A methionine on a β-strand lies amid the site considered here, with glycine, proline and aspartate residues in the loops around it. The target is a bacterial DUF3277 family protein, and the binder is a helical minibinder of 85 residues.

Target sequence: MGQVKTYNAKEVTIACGSHLVTGLADDSFVSMESGGDGITYKYGCDGEIARAVSPNNTLLIKVTLLQTSDSNSFFQKQHNIDMSPGGDGTFPIMVKDMRGGLLAQADQAWVTKPATRVRGKESNNNEWEIQTGEATMEE

Starting binder: SRRRRRQRIIAKAFIAFLMGDEDKAREIFRELGIPEEEFDELLDELEAEVARREERGDSDDEIRQGIHRLIMSFFEDFFERMERN

At the start, binder helix 1 runs from the target's D88 and D107, across P92 and that methionine, M94, to K96 and M98. Helix 4 meets the target loop carrying S18, L20 and T22. All structures and outcomes below come from computational prediction and assessment of the interface, not from measurement. Mutations are always in the binder.

With R4→E in helix 1, the design is predicted to bind more weakly than the start. The arginine forms a salt bridge with target D88, hydrogen-bonds to T90 and rests against P92 and Q108. The glutamate design cannot be placed reliably, plausibly because the acidic loops repel its negative charge.

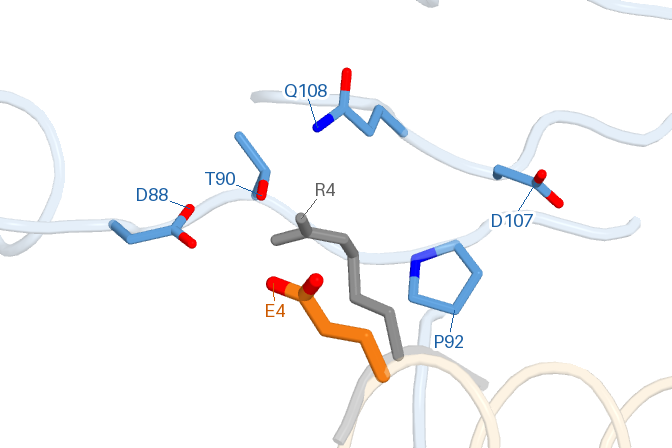
R4→E laid onto the earlier pose near target D88, T90, P92, D107 and Q108, with the old side chain gray, the new one orange and target residues blue. In every panel, a dashed line is a polar contact in that particular model; some don't hold up in repeat predictions, and the text doesn't count them.

I9→T, also in helix 1, leaves predicted binding about the same. Neither side chain keeps a steady hold on the target. The pose shifts, and binder R3 loses its salt bridge to target D88 while binder H68 gains a hydrogen bond to the backbone of target S18.

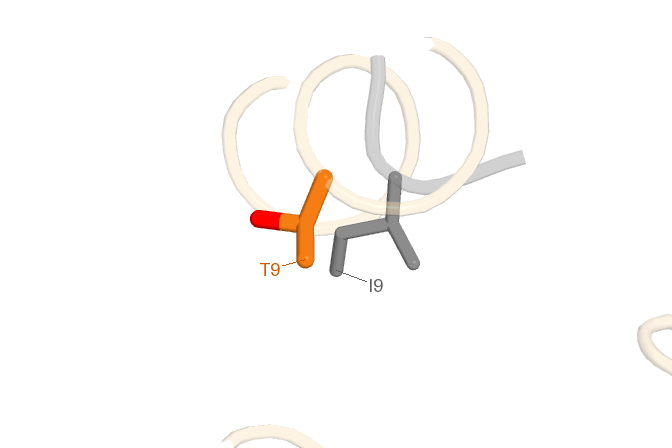
I9→T, with the old binder laid onto the new pose and no target residue near enough to draw.

The L18→W design is expected to bind about as tightly as the start. Both residues lie against target M98 from helix 1. A shifted pose gives helix 4 new contacts with target L20 and V21, but no net advantage follows.

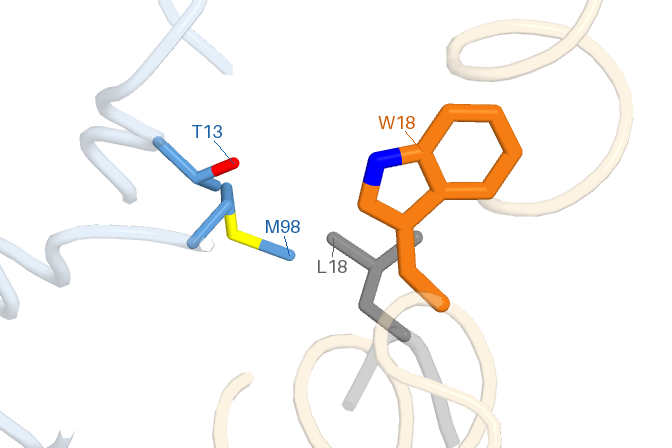
L18→W beside target T13 and M98.

R8→E in helix 1 gives a design predicted to bind more weakly. The arginine lies against target D107 and pairs with its charge, whereas glutamate leaves the binder's placement uncertain. Repulsion between carboxylates is a likely cause.

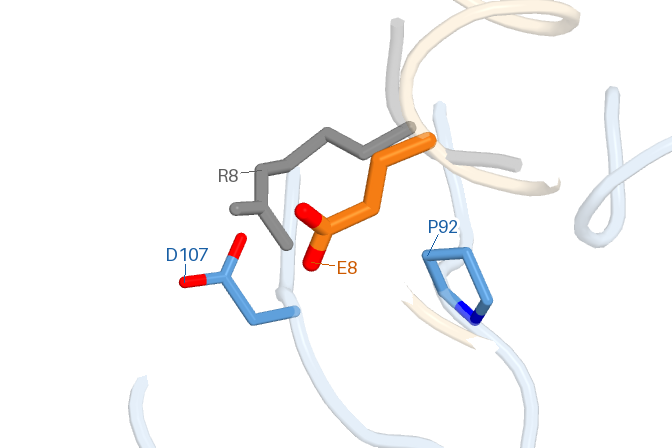
R8→E beside target P92 and D107.

After Q7→N, the binder is predicted to bind more weakly. This helix 1 residue still touches target G17 and P92, but the pose moves and binder R3 loses its salt bridge to target D88. I9→T tolerates that same loss, so the shorter reach of asparagine may matter more.

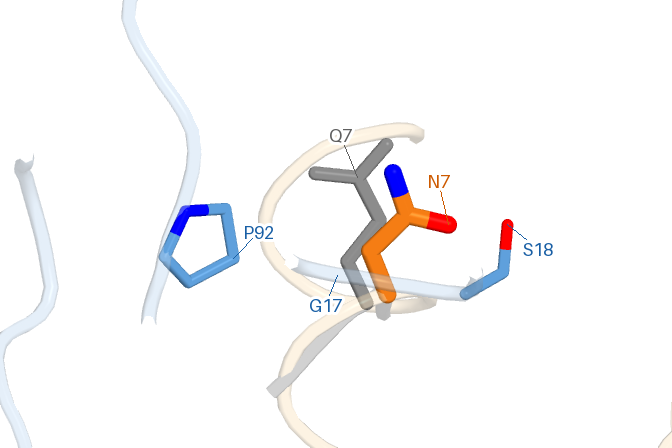
Q7→N among target G17, S18 and P92.

With R4→L, the design is predicted to bind much more tightly. Leucine gives up the salt bridge to target D88 and the hydrogen bond to T90, and settles against F91 and Q108. In the adjusted pose, binder R3 hydrogen-bonds to the backbone of target D88, and binder R8 reaches target P92. A compact nonpolar side chain seems to seat this end of the helix better, and the design becomes the running best.

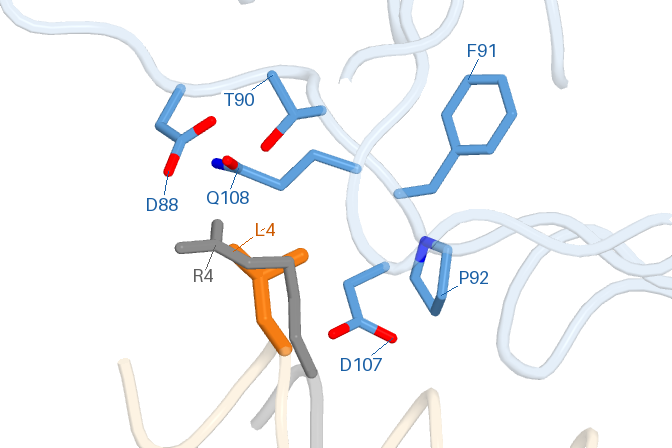
R4→L near target D88, T90, F91 and Q108.

Q7→S, made on that background, yields a design predicted to bind much more weakly. Serine still meets target G17 and P92, so the contacts alone do not explain the drop. Taken with asparagine, it suggests that the fit worsens as this side chain shortens.

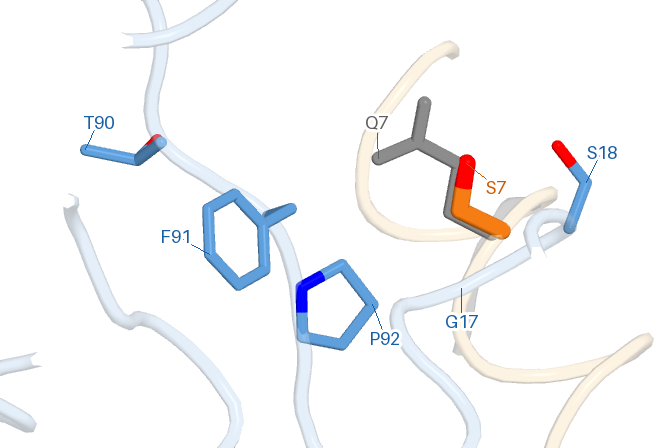
Q7→S near target G17, S18, T90, F91 and P92.

The A11→S design is predicted to bind more weakly. Alanine in helix 1 sits against target G17 and M94; serine keeps the M94 contact and hydrogen-bonds to the G17 backbone. That bond may not repay the cost of removing water from a hydroxyl in a snug, largely nonpolar spot.

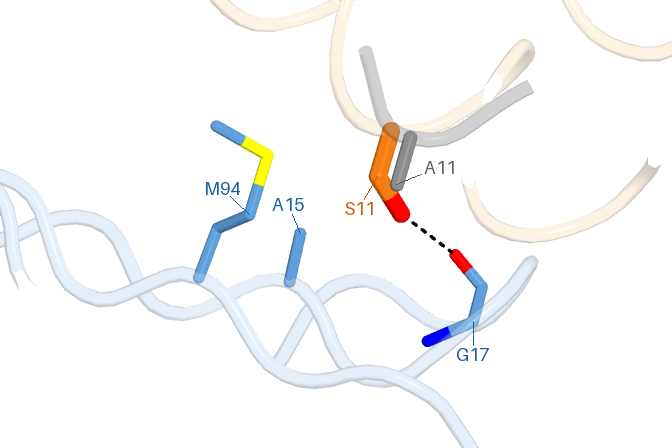
A11→S near target A15, G17 and M94.

M72→V in helix 4 gives a design predicted to bind more tightly. Methionine leans on target S18, which valine only grazes, and binder H68 gains contact with target H19. The smaller residue may let the helix settle against this loop. V72 joins L4 in the running best.

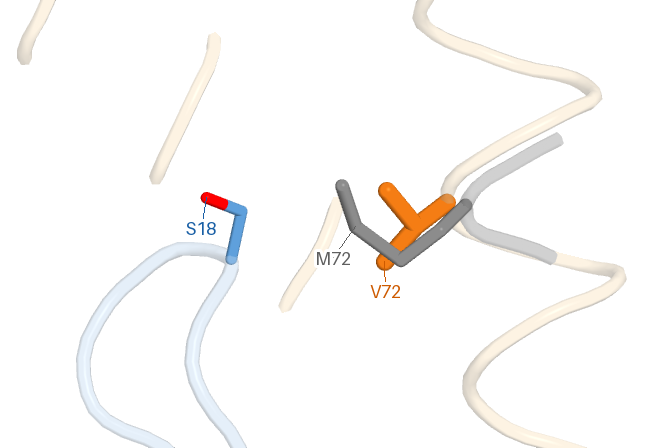
M72→V beside target S18.

After F14→N in helix 1, the binder is expected to bind more weakly. The phenyl ring covers target T13 and L20, while asparagine makes no lasting contact. Neighboring binder residues find new partners, but apparently cannot replace the ring's nonpolar surface.

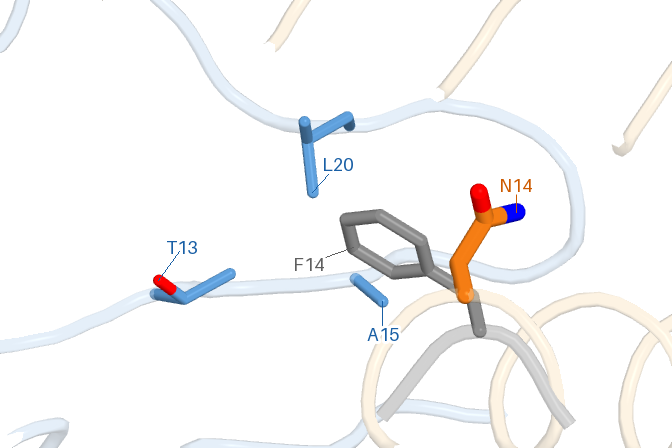
F14→N near target T13, A15 and L20.

Predicted binding is essentially unchanged by I10→V. Either β-branched residue reaches target S18 from helix 1, so the extra carbon of isoleucine appears dispensable.

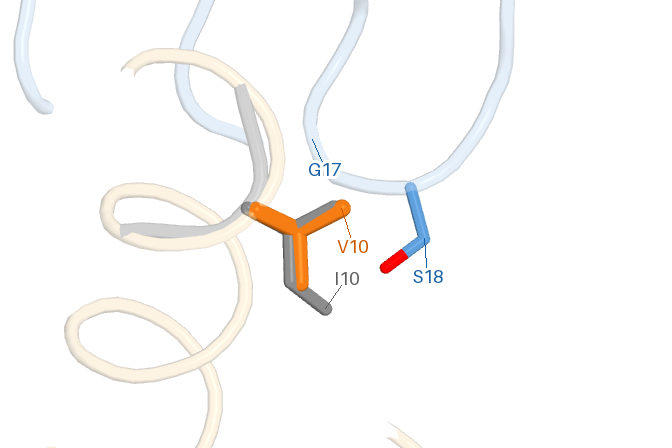
I10→V beside target G17 and S18.

K12→M makes little difference to predicted binding. Lysine and methionine both lie along target M94, suggesting that this helix 1 position uses the length of its side chain more than its charge.

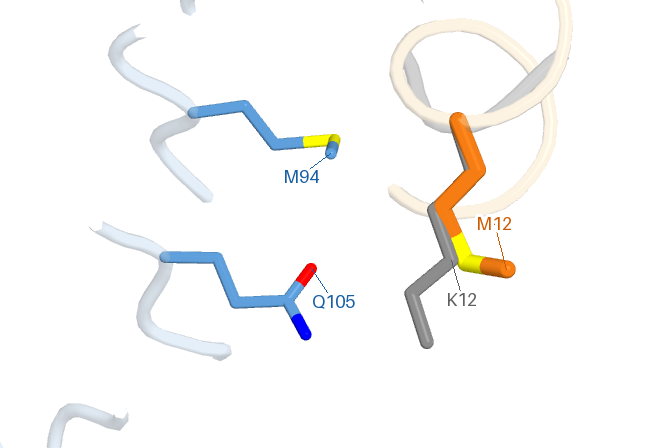
K12→M beside target M94 and Q105.

With K12→R, modelled binding stays level with the running best. Arginine preserves the contact with target M94, as might be expected of another long, flexible residue. Lysine is retained.

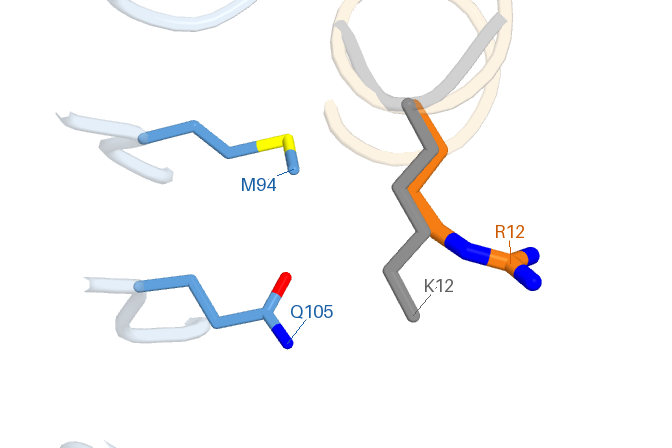
K12→R beside target M94 and Q105.

The R64→V design is predicted to bind about as tightly as the running best. From helix 4, arginine only skims target T13 and L20, and valine brushes these and M98. Elsewhere, contacts gained with target A15, L20 and K96 and one lost with M98 bring no net change.

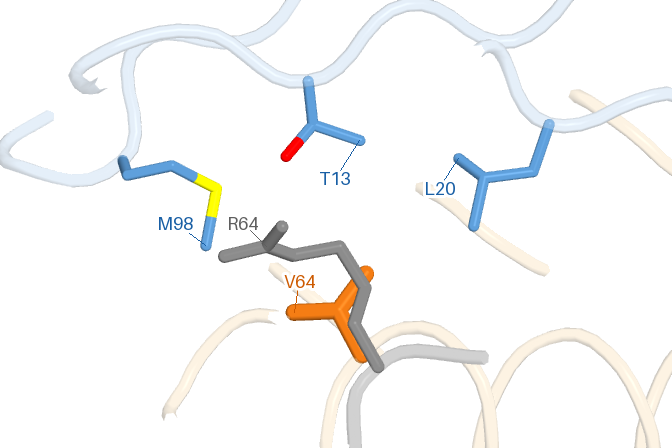
R64→V near target T13, L20 and M98.

R8→Y leaves predicted binding about where it stands. Tyrosine loses the salt bridge to target D107 but still touches that residue and P92, extends over M94 and A106, and hydrogen-bonds to Q105. These additions may compensate for the ion pair. The running best keeps arginine.

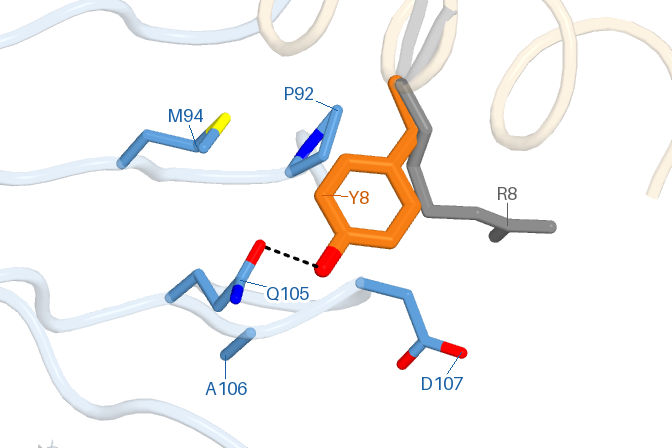
R8→Y among target P92, M94, Q105, A106 and D107.

With R3→Y in helix 1, the design is predicted to bind more weakly. Arginine forms a salt bridge with target D88 and hydrogen-bonds to the backbones of D88 and T90 and to the T90 side chain. Tyrosine holds no steady contact, probably because its neutral ring and lone hydroxyl cannot stand in for a charged group rich in donors.

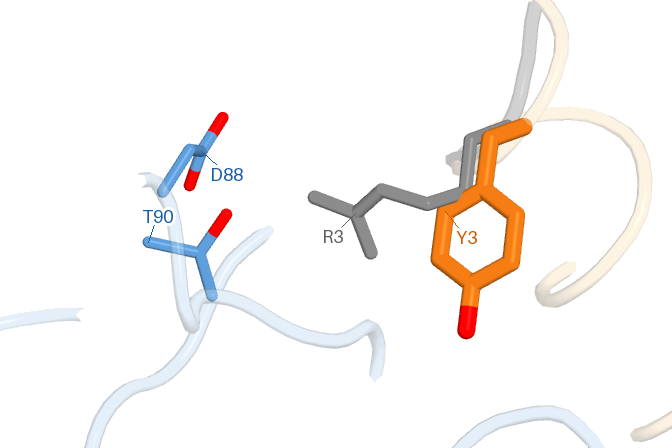
R3→Y beside target D88 and T90.

I15→Y in helix 1 produces a design predicted to bind much more weakly. Isoleucine rests on target M94 and K96. Tyrosine keeps those contacts and adds hydrogen bonds to T13, A15 and M94, mostly through their backbones. However, binder I10, A11 and F14 lose touch with target S18, G17 and T13, respectively, as though the ring props the helix away.

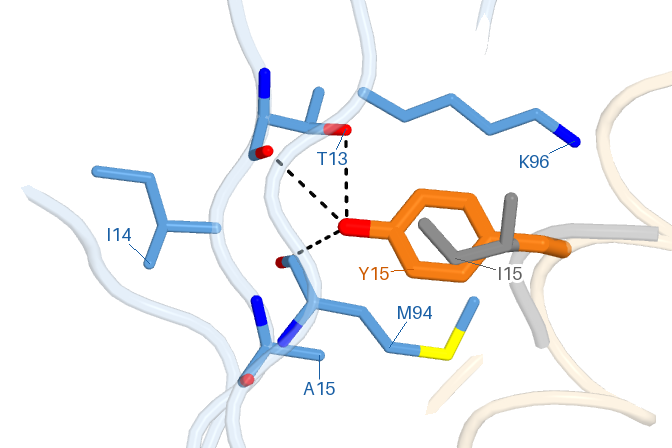
I15→Y among target T13, A15, M94 and K96.

After H68→Y in helix 4, the binder is predicted to bind much more weakly. Histidine hydrogen-bonds to the backbone of target S18 and lies against H19 and L20. Tyrosine bonds to the G17 backbone instead and spreads onto A15, while binder I10, A11 and I15 lose contact with target S18, G17 and M94, respectively. The larger ring seems to crowd helix 1.

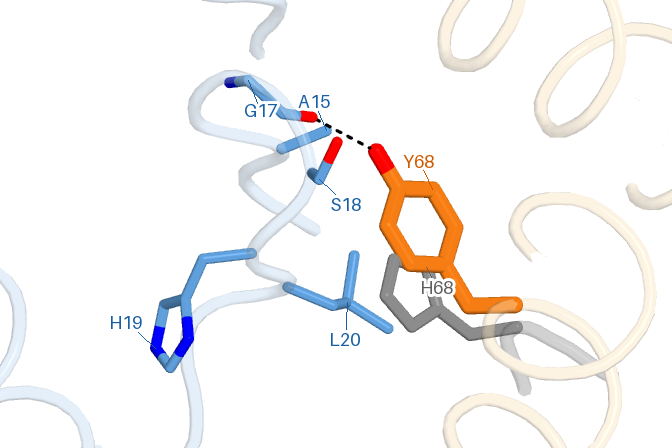
H68→Y near target A15, G17, S18, H19 and L20.

The best design overall carries R4→L and M72→V. Its interface is modelled with confidence, and it is predicted to bind much more tightly than the start.

Final binder: SRRLRRQRIIAKAFIAFLMGDEDKAREIFRELGIPEEEFDELLDELEAEVARREERGDSDDEIRQGIHRLIVSFFEDFFERMERN

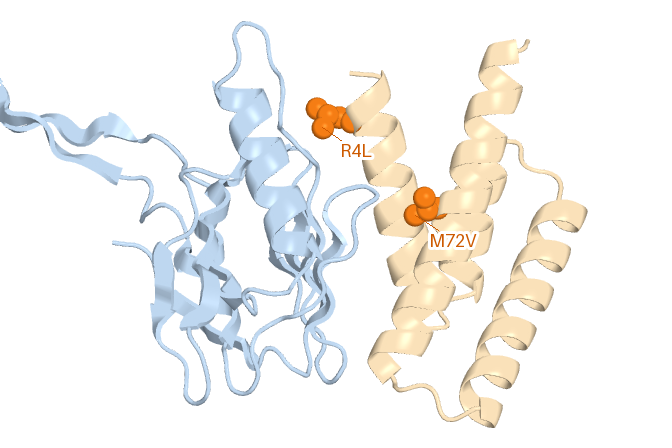
The final complex, with the target pale blue, the binder pale orange and the side chains from R4→L and M72→V as orange spheres.

The predictions favor a binder whose helix 1 carries most of the interface. Near the target's acidic loops, they favor arginine at binder position 3 for target D88 and T90, leucine at 4 for F91 and Q108, and the full length of glutamine at 7 for G17 and P92. Binder position 8, facing target D107, accepts arginine or tyrosine. Over the strands, the preference is for closely fitting nonpolar residues: binder A11, F14 and I15. On helix 4, it is for histidine at 68 against the target's S18 to L20 loop, and valine over methionine at 72.

Binder positions 9, 10, 12, 18 and 64 tolerate the mutations tried. The changes to avoid, by these predictions, are negative charge at 4 or 8, shorter side chains at 7, small polar residues at 11 or 14, and tyrosine at 3, 15 or 68. At 15 and 68, the extra local contacts of a larger ring appear to come at the expense of the fit along helix 1.